Varying a nanobody against an Sm domain-containing protein

Our starting design is a nanobody that sits mainly against the strands of an Sm domain-containing protein from Saccharomycetaceae.

Target: MMENAVCLKLNDFIGCTLYVSLEKERSLQGTLVAIDAQCNLLLDHVYERTIIPTTTGNKKNDRSLGLVSVPKSSIKSIELKKARLNELTRLKQELLNDIV

Starting design: DVQLVESGGGLVQPGGSLRLSCAASGFTFSSYDMGWFRQAPGKEREFIGAISAKDGDTYYAVSEKGRFTISRDNSKNTLYLQMNSLRPEDTAVYYCAAGKDTSGVGPLPEQYDYWGQGTLVTVSS

This is the structural model for those sequences.
Amino acid sequence: MMENAVCLKLNDFIGCTLYVSLEKERSLQGTLVAIDAQCNLLLDHVYERTIIPTTTGNKKNDRSLGLVSVPKSSIKSIELKKARLNELTRLKQELLNDIV
Amino acid sequence: DVQLVESGGGLVQPGGSLRLSCAASGFTFSSYDMGWFRQAPGKEREFIGAISAKDGDTYYAVSEKGRFTISRDNSKNTLYLQMNSLRPEDTAVYYCAAGKDTSGVGPLPEQYDYWGQGTLVTVSS
């Protein structure tokens, strides 16, 4: 619960696949390769989804992008698979235990 | 026809826990991705997390920091949200939603076809 609290920071996610929600009904999936001092993200192997309203419902438009720089100001949320989050938390806890 | 009905909301003290349920009917529950969203007064609807129909993987907004757990029981057509370590900032109306092909990019509300009416969670001392 309270856990035990290994606290993950954004740098801990380097190398992970992230799911990033942007404004205007866009989202990205990609591998985090770098973060700059302003917390802008550099993602590689990016898959972008845009939702386009139509008269019969919402159309999903998908495309592959390569390397994409994502400004922090454009990010509404960042998501991660639970299994990956659990793995990162466990690894960081083990590292901290080894140092102490 | 299609219905999603949330239950389990209520008043809880900070630090407490609450389990929400979402009962589904009128569609093939096991073939739909399911998600949880919330909307606090004066704010936009916010993605909490989702569970994929295809592989059962769960996805969460990083901001929730492992406090919430999503699960589903296909035999009961029910989606669950376990919320722990609740804070006043978690006060909101909580919605369940169902959609197809949301895997990996499911945080967009526009990807979901069906929505519940919501259940109110109030976290207050």

Numbering runs sequentially along each chain and follows no antibody scheme. All structures and outcomes here are computed predictions, untested by experiment.

The nanobody's Thr58, Tyr60 and Val62, from CDR2 and the adjoining framework, form backbone hydrogen bonds with target Lys82, Leu80 and Ile78. Its Glu44 and Asp57 form salt bridges with target Lys76 and Lys81. In CDR3, Asp101 pairs with target Arg49, while Leu108, Glu110 and Gln111 gather around target Ile51. Every replacement is made in the nanobody, on the best design so far, which we call the template.

Q: What happens if we change glycine 104 to arginine and valine 105 to proline? In CDR3, Gly104 has no steady partner and Val105 grazes target Tyr19.

A: The design ranks worse and cannot be placed reliably on the target. Losing glycine and adding proline could both restrict the loop, but we cannot separate their effects.

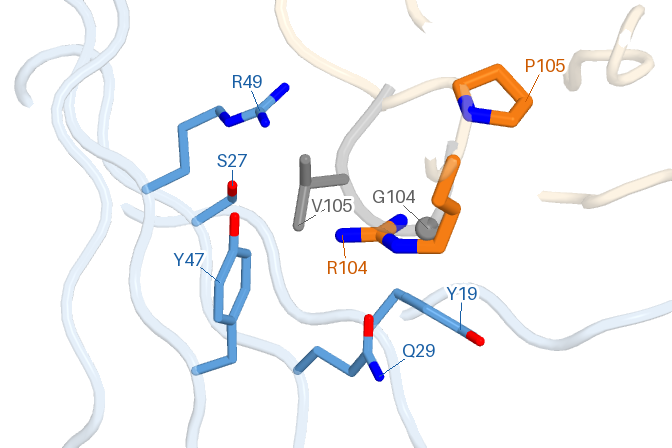
Glycine 104 to arginine and valine 105 to proline, overlaid on the template's pose, with old side chains gray, new ones orange and target Tyr19, Ser27, Gln29, Tyr47 and Arg49 blue. Here and below, any dashes link polar atoms that lie close in one sampled model; the discussion ignores those that don't recur across predictions.

Q: What about lysine 100 to glutamine with glycine 104 to glutamate? Of these CDR3 residues, only Lys100 holds the target, through a backbone hydrogen bond to its Lys60.

A: Predicted binding is weaker, and no clear pose emerges. The pair makes the loop more negative, though either replacement could be responsible.

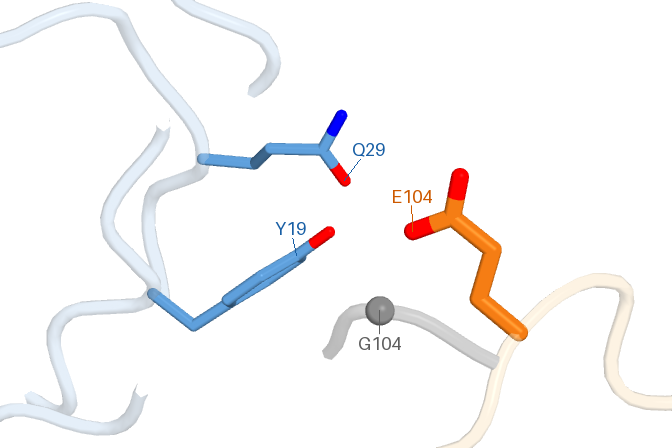
Glycine 104 to glutamate, overlaid on the template's pose near target Tyr19 and Gln29.

Q: In CDR2, Thr58 bonds backbone to backbone with target Lys82. What does threonine 58 to glutamate do?

A: This design ranks better and becomes the template. Glu58 keeps the backbone bond, lies against Lys82 and forms a salt bridge with it, which probably explains the gain. The nanobody's Gln111 also picks up a hydrogen bond to target Arg49.

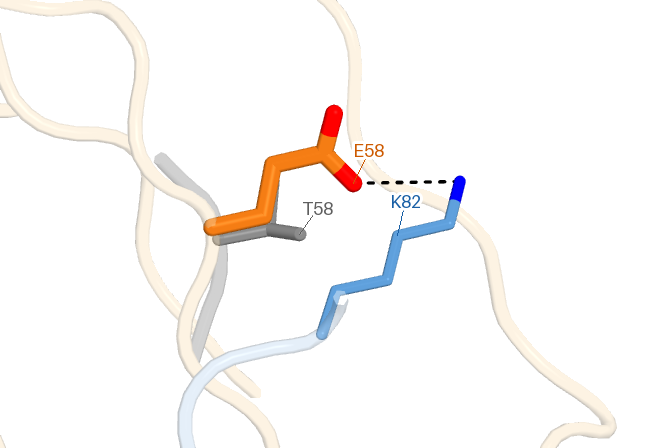
Threonine 58 to glutamate beside target Lys82.

Q: Besides making that hydrogen bond, Gln111 in CDR3 rests against target Arg49, Ile51 and Lys60. How does glutamine 111 to leucine fare?

A: It is predicted to bind more weakly. Leucine still touches Ile51 and Lys60 but loses Arg49, suggesting that a polar tip matters here. A new contact between the nanobody's Val105 and target Ser27 does not compensate.

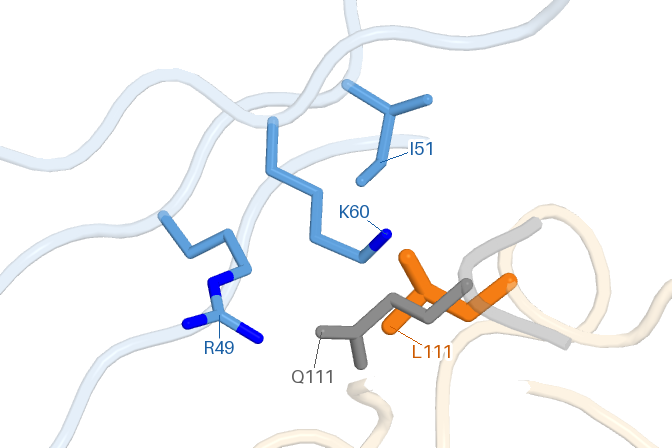
Glutamine 111 to leucine among target Arg49, Ile51 and Lys60.

Q: Asp101 in CDR3 holds target Arg49 by a salt bridge and a backbone hydrogen bond, but lies near the like charge of target Asp62. What follows from aspartate 101 to leucine?

A: The design ranks far worse, with no dependable pose. The charge pair is probably worth more than any relief from repulsion.

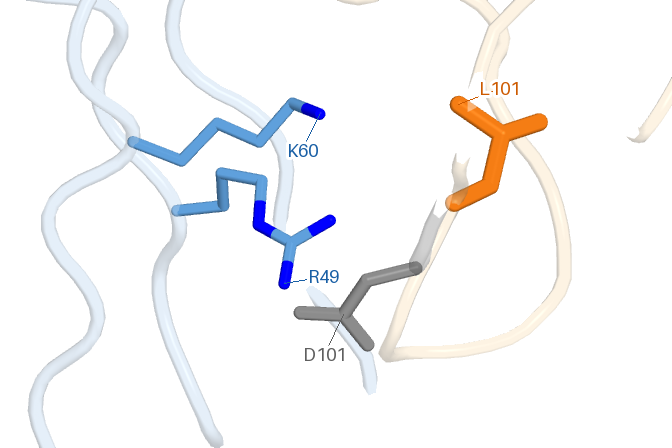
Aspartate 101 to leucine near target Arg49 and Lys60.

Q: Next along the loop, Thr102 only brushes target Arg49. What about threonine 102 to glycine?

A: It ranks worse. Glycine makes no steady contact, and the nanobody's Lys100 and Asp101 lose their backbone hydrogen bonds to the target. Its Asp57 also stops packing against target Lys81. Added flexibility may unsettle the loop.

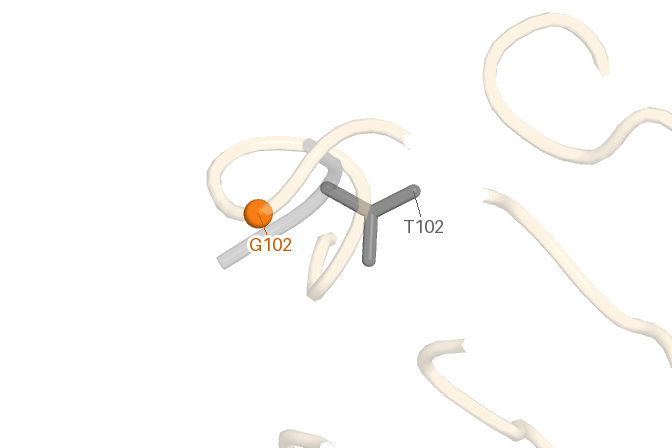
Threonine 102 to glycine, with the template overlaid on the new pose.

Q: Suppose we combine glutamate 58 to threonine with glycine 104 to isoleucine? Glu58 pairs with target Lys82, and Gly104 now skims target Tyr19 and Gln29.

A: Predicted binding is much weaker, and the placement is uncertain. Threonine gives up the salt bridge, and a branched residue may strain CDR3, but their shares are unknown.

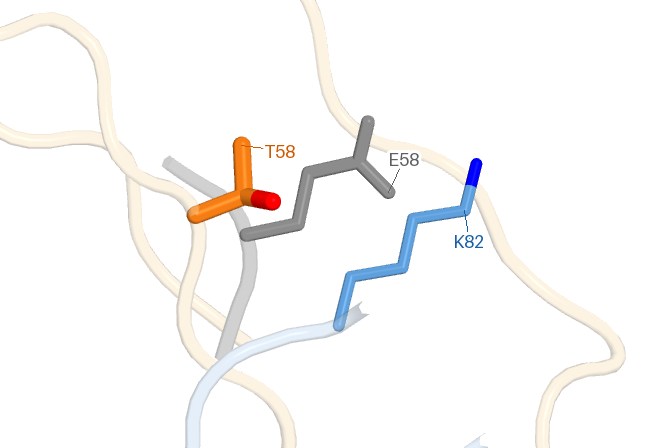
Glutamate 58 to threonine beside target Lys82.

Q: In the template, Val105 leans on target Arg49. How does valine 105 to threonine compare?

A: It ranks about the same, so the template keeps valine. Thr105 lightly touches target Tyr19 and Ser27, while the nanobody's Pro107 gains contact with target Ser21. Threonine's similar size and shape may make it tolerable.

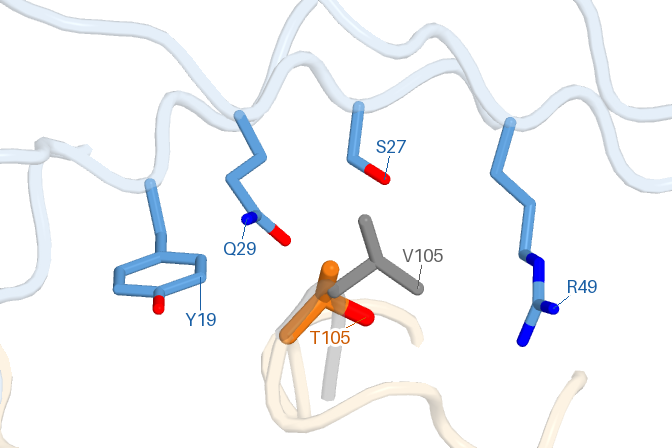
Valine 105 to threonine with target Tyr19, Ser27, Gln29 and Arg49.

Q: What do you expect from glutamate 58 to arginine with glycine 104 to asparagine? Again, Glu58 pairs with target Lys82 and Gly104 just reaches target Tyr19 and Gln29.

A: The design ranks far worse and has no reliable pose. Arginine facing lysine plausibly turns attraction into repulsion, although the asparagine may contribute.

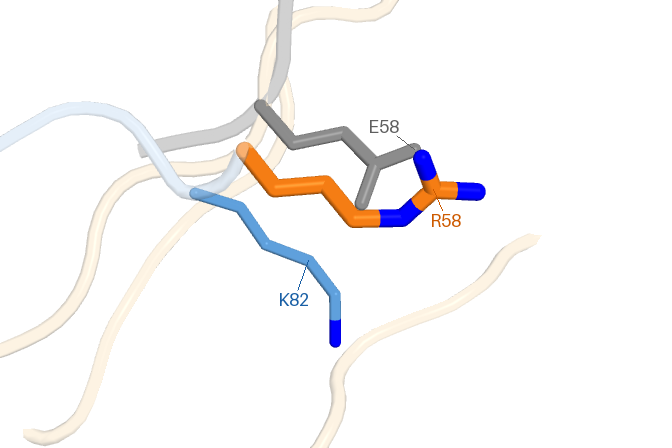
Glutamate 58 to arginine beside target Lys82.

Q: Return to Asp101, the salt-bridge partner of target Arg49. What does aspartate 101 to tyrosine do?

A: It is predicted to bind much more weakly, and its position is unresolved. Tyrosine can stack on arginine, but like leucine it lacks the negative charge this site appears to need.

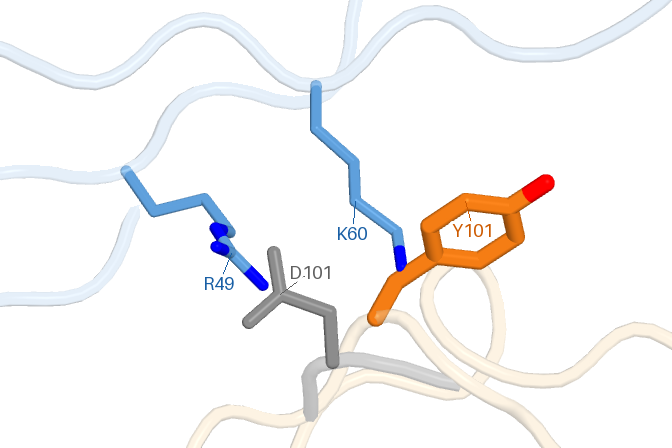
Aspartate 101 to tyrosine, overlaid on the template's pose near target Arg49 and Lys60.

Q: Val105 rests against that same target arginine. What about valine 105 to aspartate?

A: This ranks far worse, leaving no trustworthy contacts to explain why. Since threonine is tolerated, the cost may lie in partly burying a charge or losing the valine-like shape.

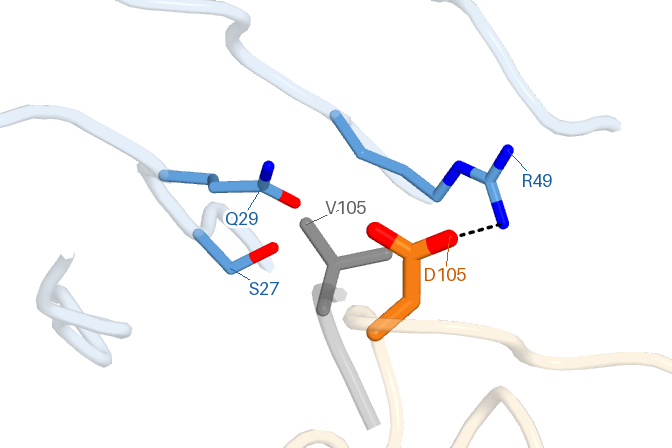
Valine 105 to aspartate with target Ser27, Gln29 and Arg49.

Q: And glutamine 111 to glutamate? Gln111 hydrogen bonds to target Arg49 and touches target Ile51 and Lys60.

A: The design is predicted to bind more tightly and becomes the template. Glu111 stays against Arg49 and Ile51 and forms a salt bridge with the arginine. That likely outweighs the packing lost between the nanobody's Asp57 and target Lys81.

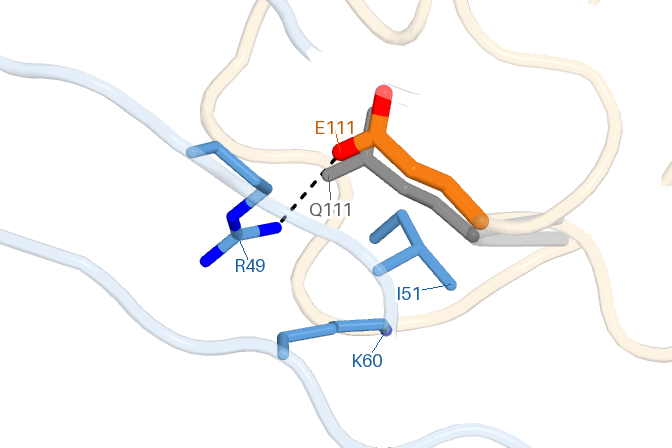
Glutamine 111 to glutamate among target Arg49, Ile51 and Lys60.

Q: Asp57 in CDR2 still pairs with target Lys81, as Glu111 does with target Arg49. What happens with aspartate 57 to glutamine plus glutamate 111 to valine?

A: The ranking is far worse, without a convincing pose. Removing charge pairs from both loops is the likely cause, though neither loss is isolated.

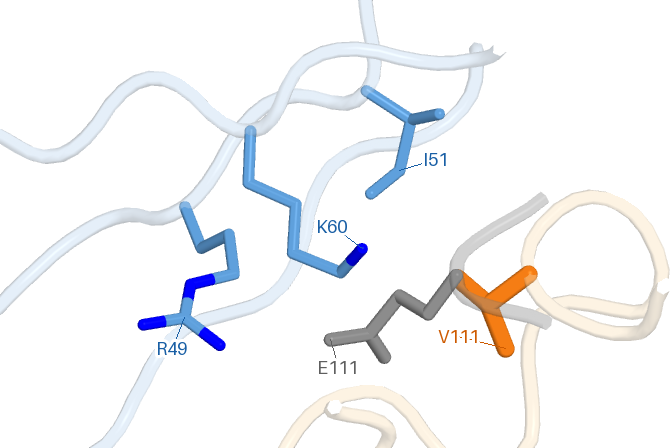
Glutamate 111 to valine among target Arg49, Ile51 and Lys60.

Q: Pro107 in CDR3 lies against target Glu79. How does proline 107 to phenylalanine fare?

A: It ranks better, and we carry it forward. Phe107 keeps Glu79 and reaches target Tyr19, suggesting favorable aromatic packing. Elsewhere, the nanobody's Tyr60 meets target Leu85, its Val105 meets target Arg49, and its Glu111 gains a salt bridge with target Lys60.

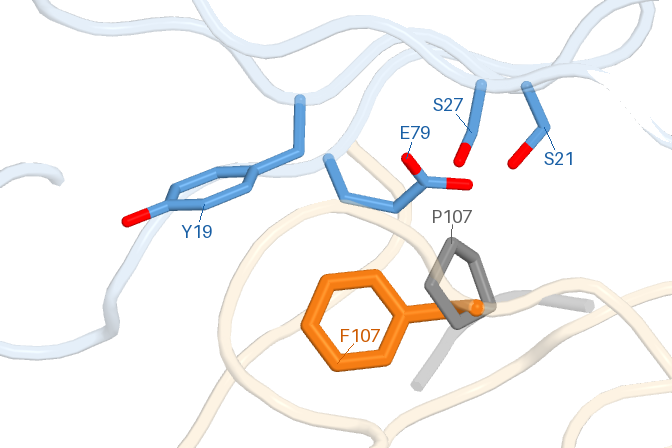
Proline 107 to phenylalanine with target Tyr19, Ser21, Ser27 and Glu79.

Q: With that ring against target Tyr19 and Glu79, what does phenylalanine 107 to leucine do?

A: Predicted binding is much weaker. Leucine touches both residues and target Val20 too, but the nanobody's Val105 shifts from target Arg49 to Tyr19, and its Glu111 loses the bridge to target Lys60. The flat ring may seat the whole loop better.

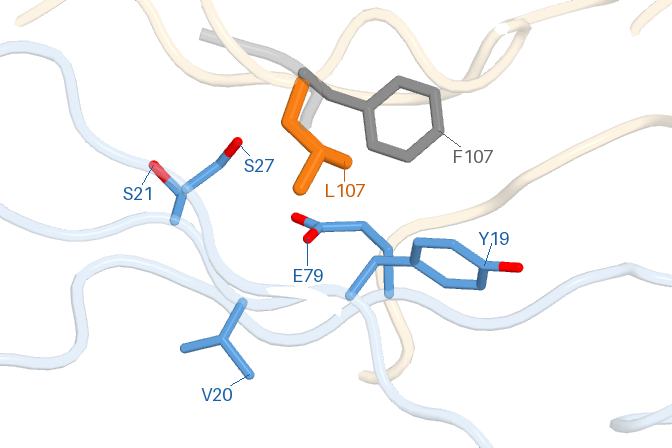
Phenylalanine 107 to leucine with target Tyr19, Val20, Ser21, Ser27 and Glu79.

Q: Tyr59 in CDR2 lies against target Tyr19 and Lys81. What about tyrosine 59 to alanine?

A: The design ranks far worse. Alanine retains only Lys81, and the bridge from the nanobody's Glu111 to target Lys60 disappears. A methyl group is probably too small to cover Tyr19.

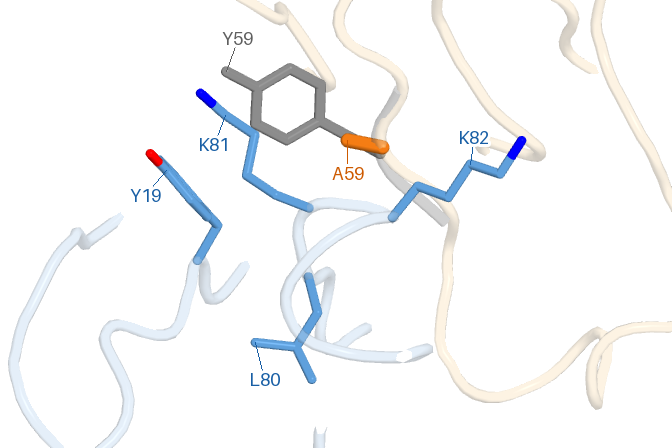
Tyrosine 59 to alanine with target Tyr19, Leu80, Lys81 and Lys82.

Q: What follows from glycine 104 to arginine with glutamate 111 to glutamine? Gly104 grazes target Tyr19 and Gln29, while Glu111 pairs with target Arg49 and Lys60 and touches target Ile51.

A: This design is predicted to bind more tightly and becomes the template. Arg104 makes a backbone hydrogen bond to target Gln29 and rests on target Tyr47, despite the nearby positive charge of Arg49. Gln111 gives up the salt bridges but hydrogen bonds to Arg49 and keeps Ile51. The nanobody's Gly106 gains backbone hydrogen bonds with target Ser27 and Leu28, although its Asp101 again lies near target Asp62. Closer pairing with the target strand may explain the gain, but neither replacement is tested alone on this template.

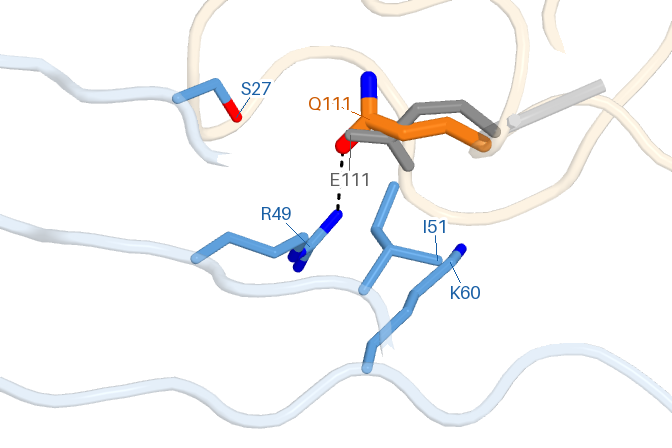
Glutamate 111 to glutamine with target Ser27, Arg49, Ile51 and Lys60.

That design is the best overall and ranks far better than the start, with a confidently predicted interface. It carries threonine 58 to glutamate, glycine 104 to arginine and proline 107 to phenylalanine, with position 111 back at glutamine.

Final design: DVQLVESGGGLVQPGGSLRLSCAASGFTFSSYDMGWFRQAPGKEREFIGAISAKDGDEYYAVSEKGRFTISRDNSKNTLYLQMNSLRPEDTAVYYCAAGKDTSRVGFLPEQYDYWGQGTLVTVSS

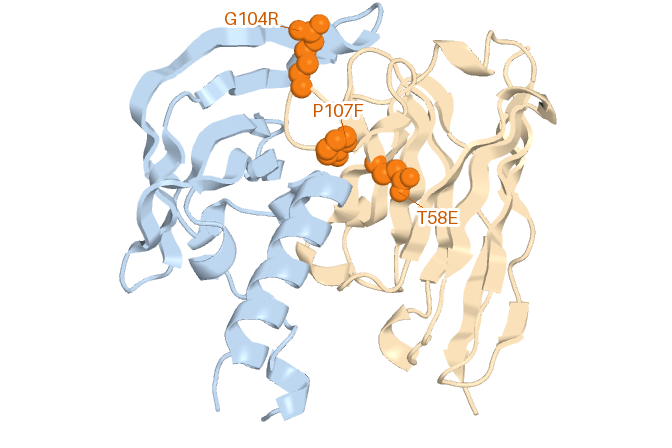
The final complex, with the target pale blue, the nanobody pale orange and side chains that differ from the start as orange spheres.

So what does this target want? The predictions favor backbone pairing from nanobody positions 58, 60 and 62 along target Ile78 to Lys82, with acidic side chains facing the target's basic ones. The clearest cases are Glu58 at target Lys82 and Asp101 at target Arg49. They also favor aromatic rings at nanobody positions 59 and 107 around target Tyr19, glutamate or glutamine at 111, valine or threonine at 105, and threonine over glycine at 102. Arginine at 104 appears to depend on its neighbors, since it features both in the best design and, beside Pro105, in one that ranks worse.

In the nanobody, the predictions argue against removing the charge at 101, putting aspartate at 105 or leucine at 111, and trading either ring for a smaller aliphatic side chain.